Q: What is the starting design, and how does it sit on its target?

A: It is a nanobody directed at an antibiotic biosynthesis monooxygenase from Actinomycetes. Every structure and outcome here is computed, not measured, with binding judged by a model's score for the interface.

Target: MVVFVNRLVLTGSAAELEQRYAKVADFMRAQDGIIRYRLLRSRKDPSVYFNVAEWTDQERFDRALKDPRFRSLLAPVLEVVTGEPYVTDVVLAGEAVQVG

Starting nanobody: QVQLQESGGGLVQSGGSLRLSCAASRNIGIFDALGWYRQAPGNQRELVASISREGITRYVDSVKGRFTISRDIAENTVYLQMNSLNPEDTAVYYCKGVLFSDGDWKSYWGKGTQVTVSS

Predicted complex (target, then binder):
Amino acid sequence: MVVFVNRLVLTGSAAELEQRYAKVADFMRAQDGIIRYRLLRSRKDPSVYFNVAEWTDQERFDRALKDPRFRSLLAPVLEVVTGEPYVTDVVLAGEAVQVG
Amino acid sequence: QVQLQESGGGLVQSGGSLRLSCAASRNIGIFDALGWYRQAPGNQRELVASISREGITRYVDSVKGRFTISRDIAENTVYLQMNSLNPEDTAVYYCKGVLFSDGDWKSYWGKGTQVTVSS
């Protein structure tokens, strides 16, 4: 499993980012290997977002990125943000302890 | 690697016009999107106009009808024609290109050019 984390700083409106991202998200949820995604907005600095997406492996993530449909949907998103992307490995994980 | 360099900024009176140029070191047809951005002191850098690979243009409301983005692929240049300028257009203007290459999305910024509109 790989986790894609992208720190996004607005260079357009928040509404425009969220509308454009929703189209990318519709594409992503149909791709082989997507586990889940979240677009997060910082409470501290509302001009900052985080895109966090979990994929089964690097190969499936790379395949989705190369799809021409993804390129055409993502380019408008990148017009309204500056990104700092990272592909990461999970090095520690856990779930809440259930209380009886 | 791609280098972008803006030119054409300067001082102009309100109501005047300027044409900004952004010269690229490589074929601009490789970009999935090209755009002009501006940053006034104390503000974040924000989109002004963009042109997609297919030639579709978009503008923010504050510049519609006054500004025109265009490109000349043979000259590797993106332009911003700015008409009916007013003091609120004063900013540093940046050129940006985004493209998918070598399995990754890449963004390239120019160094910026100052536009100052006097009343």

Numbering is sequential along each chain, with no antibody scheme. The nanobody's CDR3 covers a helical patch: Phe100 lies against target Leu65 and Arg71, and Trp105 against Arg71, Leu74, Ala75 and Leu78. Its Lys96 hydrogen-bonds to the backbone of target Leu78 and Val81. Target Glu79 meets binder Ala33, Tyr37 and Ser50, while framework Leu47 pairs backbone to backbone with target Thr11.

Q: The first candidate combines p.Asp32Gln, p.Glu54Asp and p.Ser107Glu. How does it fare?

A: It is predicted to bind better and becomes the current lead. In CDR1, position 32 trades a salt bridge with target Arg71 for a glancing contact with Ala75, and binder Arg53 no longer sits near the like charge of Arg71. Position 54 in CDR2 makes no lasting contact either way. In CDR3, Glu107 reaches a target strand that serine did not engage, hydrogen-bonding to Thr82 and the Gly83 backbone. That may help, but the three substitutions share the credit.

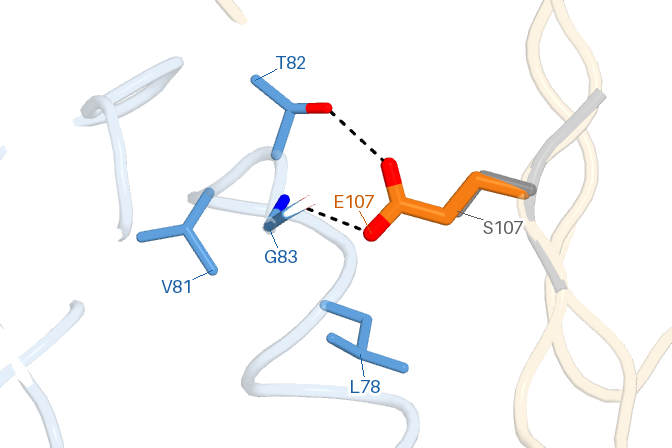
p.Ser107Glu near target Thr82 and Gly83, with the old side chain gray, the new one orange and target residues blue. The close-ups each come from a single predicted structure, whose polar contacts are dashed; the text counts only contacts that most of the models share.

Q: What about p.Arg58Leu, p.Phe100Asn and p.Trp105Tyr together?

A: Computed binding drops sharply, and no reliable pose emerges. Arg58, in CDR2, sat near the like charge of target Arg20, while the two aromatics covered the helical patch. Smaller, more polar replacements probably cover its leucines poorly, though no single substitution can be blamed.

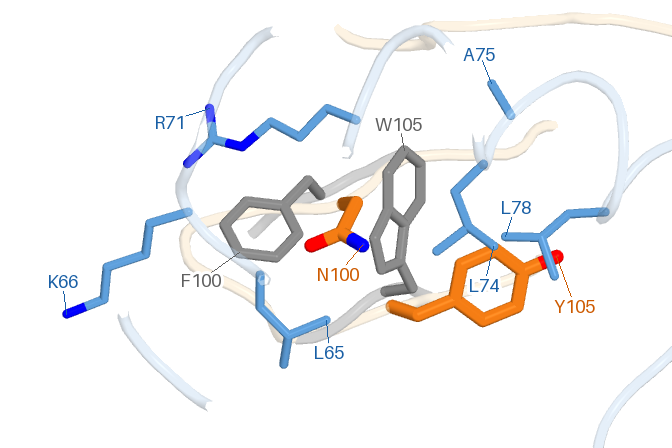
p.Trp105Tyr and p.Phe100Asn overlaid on the lead's pose, near target Leu65, Arg71 and Leu78.

Q: And p.Lys96Pro?

A: The modelled interaction gets much weaker, with no dependable placement. Proline cannot donate the hydrogen bonds that lysine makes to the backbone of target Leu78 and Val81, and it may also distort the base of CDR3.

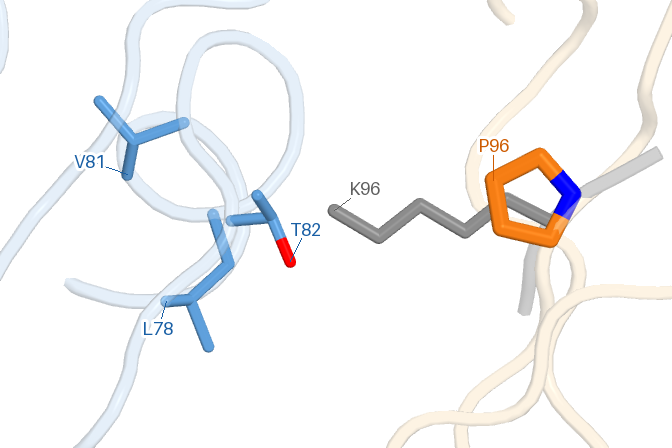
p.Lys96Pro overlaid on the lead's pose, beside target Leu78 and Val81.

Q: What does p.Glu107Asn do?

A: Predicted binding is greatly reduced, and the pose becomes uncertain. Asparagine is shorter and uncharged, so it may fail to reproduce glutamate's hydrogen bonds to target Thr82 and Gly83.

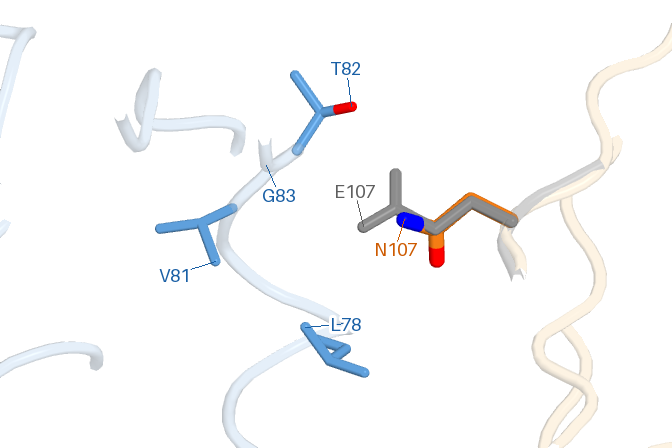
p.Glu107Asn overlaid on the lead's pose, beside target Thr82 and Gly83.

Q: How does p.Phe100Asp compare?

A: It is far inferior by the score and has no trustworthy pose. The ring rested against target Leu65, Lys66 and Arg71. Two basic neighbours might seem to invite an acid, but the result suggests that nonpolar contact matters more, and lysine and arginine offer it along their carbon chains.

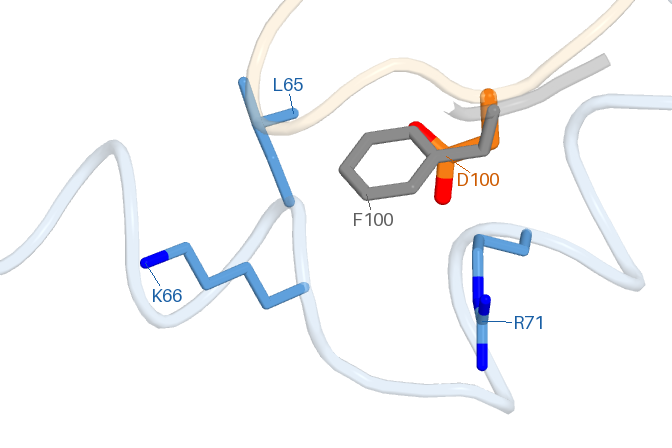
p.Phe100Asp with target Leu65, Lys66 and Arg71.

Q: What happens with p.Gly103Ser?

A: Computed binding goes up, making this the current lead. Glycine at this CDR3 position grazed target Leu65, and serine brushes Asp62 as well. Elsewhere, binder Phe100 gains contact with Leu78, and framework Gln44 hydrogen-bonds to the backbone of target Leu10. Since serine itself touches so little, it may act by steadying the loop.

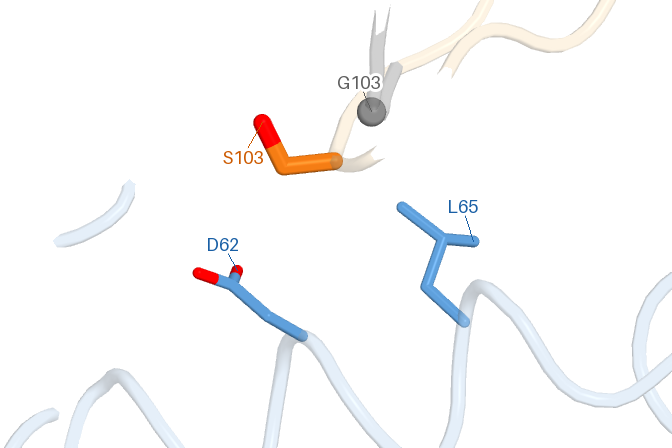
p.Gly103Ser beside target Asp62 and Leu65.

Q: Next come p.Ser101Pro, p.Trp105Pro and p.Lys106Tyr. What is the result?

A: This candidate is predicted to bind far worse and finds no convincing position. In the current lead, the Ser101 backbone hydrogen-bonds to target Arg71, Trp105 nestles among target Phe4, Leu65, Leu74, Leu78 and Pro85, and Lys106 has no steady partner. Losing the large ring and putting two prolines into CDR3 are both plausible causes.

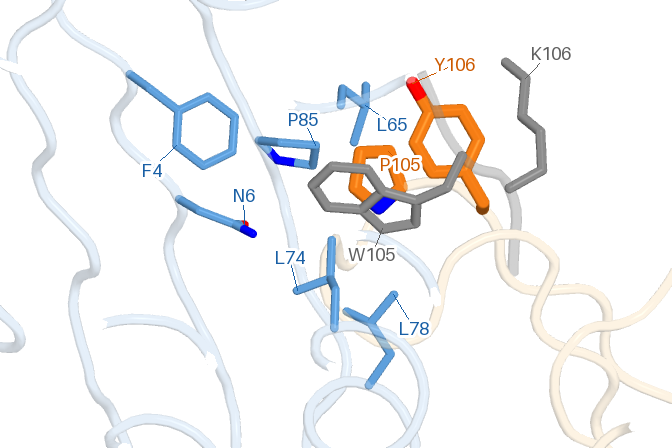
p.Trp105Pro and p.Lys106Tyr overlaid on the lead's pose, near target Phe4, Leu74, Leu78 and Pro85.

Q: And p.Phe100Tyr?

A: The modelled interaction weakens greatly. Tyrosine keeps contact with target Arg71 and Leu74 and adds hydrogen bonds to the backbone of Arg71 and Ala75, but loses Leu65 and Leu78. Accommodating the hydroxyl apparently costs more in hydrophobic contact than the new bonds repay.

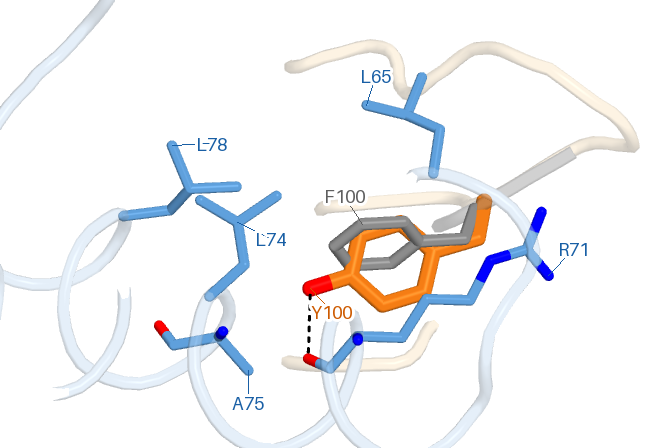
p.Phe100Tyr among target Leu65, Arg71, Leu74, Ala75 and Leu78.

Q: What of p.Phe100Asp with p.Ser101Ala and p.Ser103Gly?

A: Predicted binding falls a long way, leaving the pose unresolved. This removes the ring from the target's leucines and undoes the serine beside target Asp62, each unfavorable in an earlier comparison. Alanine could in principle keep the backbone bond to Arg71, but its own effect is unknown.

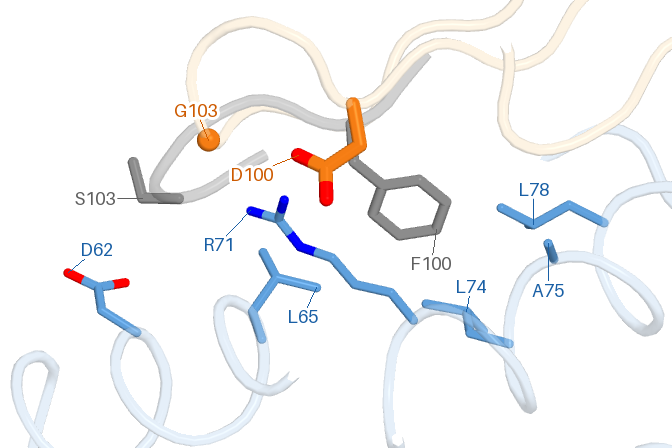
p.Phe100Asp and p.Ser103Gly overlaid on the lead's pose, near target Asp62, Leu65 and Arg71.

Q: How do p.Ser50Trp, p.Lys96Arg and p.Asp102Leu perform?

A: Together they are much inferior by the score, with no reliable docking. Ser50, in CDR2, hydrogen-bonded to target Glu79, and tryptophan may crowd that spot. Arginine keeps the charge of Lys96 but changes its geometry, while leucine removes an acid lying against target Lys66. Their effects cannot be separated.

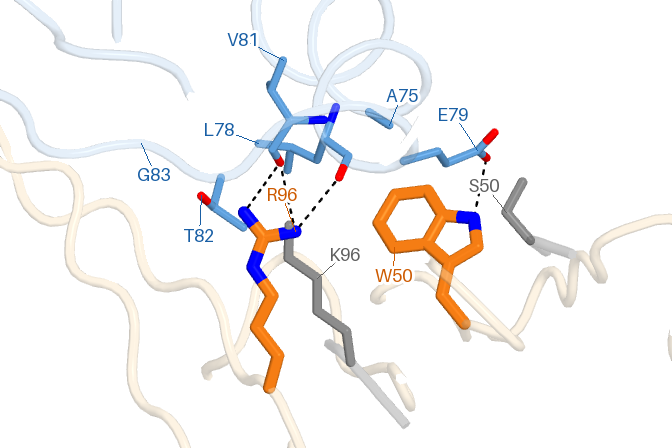
p.Lys96Arg and p.Ser50Trp with target Leu78, Glu79 and Val81.

Q: And p.Ser50Asp, p.Arg58Tyr and p.Ser101Ile?

A: Computed binding goes steeply down, and the placement is uncertain. Tyrosine removes the positive charge near target Arg20, but aspartate would put a negative one beside Glu79. Isoleucine adds bulk where the binder's backbone meets Arg71. Any of these could contribute.

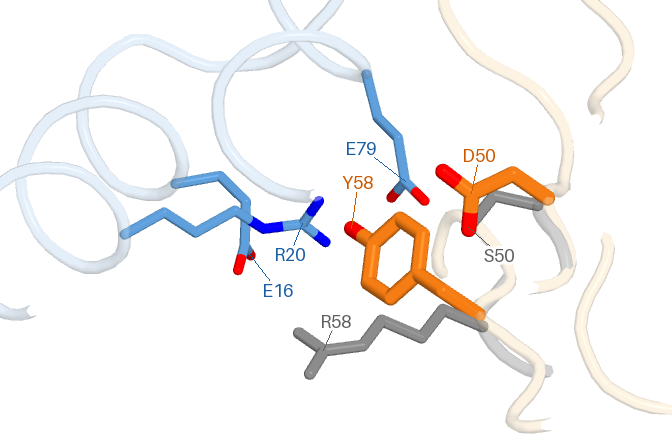
p.Arg58Tyr and p.Ser50Asp overlaid on the lead's pose, near target Glu16, Arg20 and Glu79.

Q: What does p.Ser50Phe do alone?

A: It is predicted to bind much worse and yields no credible pose. Phenylalanine has no hydroxyl to offer target Glu79 and is probably too large for the space.

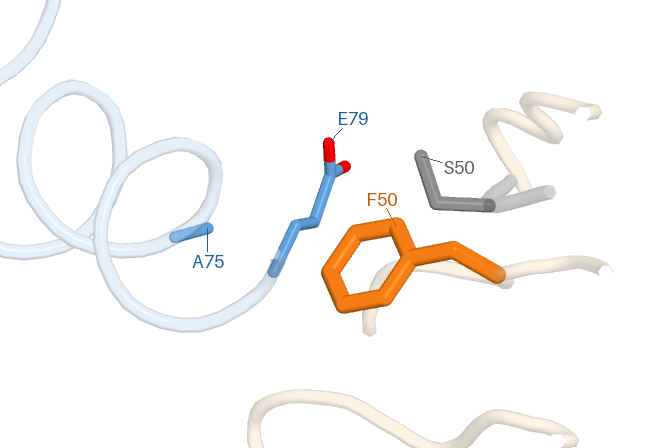
p.Ser50Phe beside target Ala75 and Glu79.

Q: And p.Ser50Glu?

A: Again the modelled interaction is far weaker, with no settled arrangement. A hydrogen-bond donor to target Glu79 becomes a longer acid that would be expected to repel it.

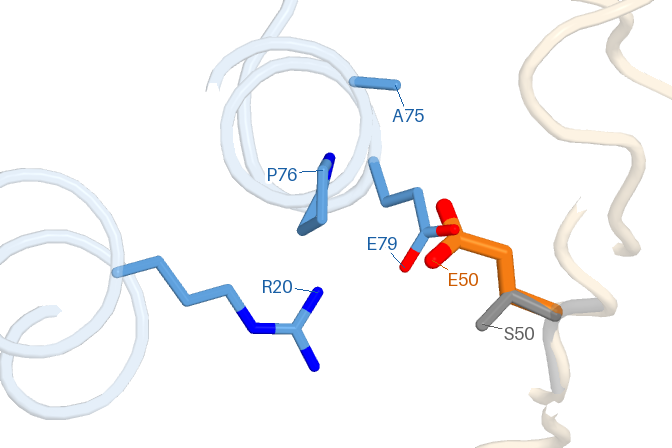
p.Ser50Glu overlaid on the lead's pose, near target Arg20, Ala75 and Glu79.

Q: What about p.Ser50Gly, p.Lys96Glu and p.Phe100Tyr?

A: Predicted binding is heavily reduced, and no pose stands out. Glycine lacks the hydroxyl for target Glu79, glutamate cannot donate to the Leu78 and Val81 backbone, and the tyrosine was already costly alone. The blame may be shared.

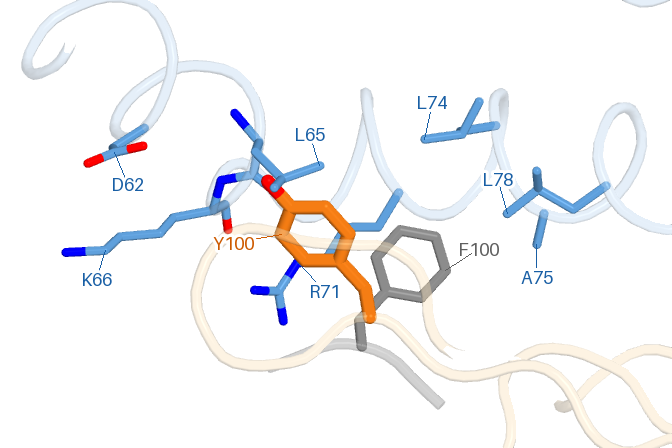
p.Phe100Tyr overlaid on the lead's pose, near target Leu65, Arg71 and Leu78.

Q: How does p.Arg58Pro fare?

A: It is markedly inferior by the score. The like-charge pairing with target Arg20 disappears, and proline only skims Glu79. Binder Gln44 moves its hydrogen bond from the backbone of target Leu10 to that of Gly12, and binder Trp109 gains one to Thr82. These contacts do not explain the loss, though proline may strain the binder's backbone.

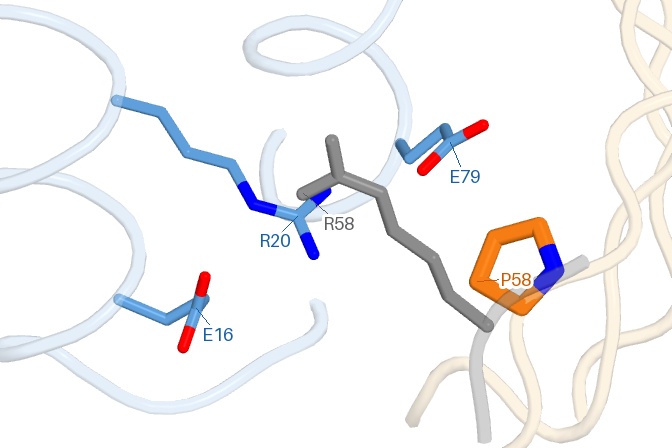
p.Arg58Pro with target Glu16, Arg20 and Glu79.

Q: And p.Val98Ile?

A: The modelled interaction gets stronger, and this becomes the current lead. Valine in CDR3 touched target Leu78, while isoleucine reaches Glu79 too, and binder Gln32 now rests against Arg71. The extra carbon probably fills spare room while preserving the branched, nonpolar shape.

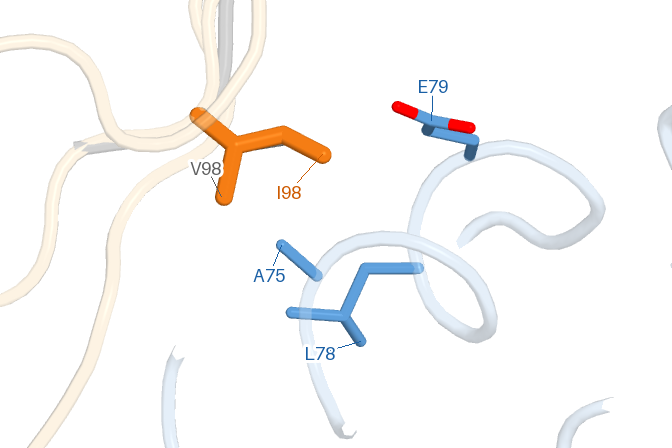
p.Val98Ile beside target Ala75, Leu78 and Glu79.

Q: Which design is best overall?

A: That last one, carrying p.Asp32Gln, p.Glu54Asp, p.Val98Ile, p.Gly103Ser and p.Ser107Glu. It is predicted to bind far better than the start, and its interface is modelled with confidence.

Final nanobody: QVQLQESGGGLVQSGGSLRLSCAASRNIGIFQALGWYRQAPGNQRELVASISRDGITRYVDSVKGRFTISRDIAENTVYLQMNSLNPEDTAVYYCKGILFSDSDWKEYWGKGTQVTVSS

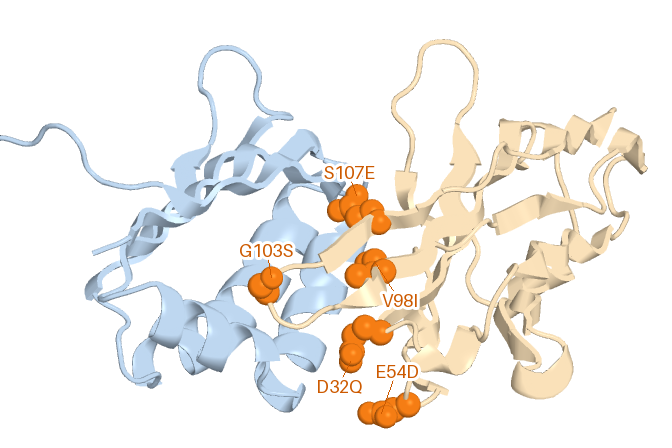
The final complex, with the target pale blue, the binder pale orange and side chains that differ from the start as orange spheres.

Q: What does this target want from a binder?

A: The predictions favor nonpolar cover for target Leu65, Leu74 and Leu78, supplied by binder Phe100, Ile98 and Trp105, although the tryptophan is never varied alone. Around that patch they favor a small hydroxyl at 50 for target Glu79, lysine at 96 for the Leu78 and Val81 backbone, and serine over glycine at 103. Framework Tyr37, Gln44 and Leu47 hold the target's Leu10 and Thr11 region. Glutamate is preferred to asparagine at 107, even though its contacts are not evident in the final model.

The predictions disfavor bulk or negative charge at 50, polar groups at 100, and proline at 58 or 96. They also caution against trusting single contacts: the new hydrogen bonds of Tyr100 accompany a large computed loss, as does every candidate that removes Arg58 from beside target Arg20.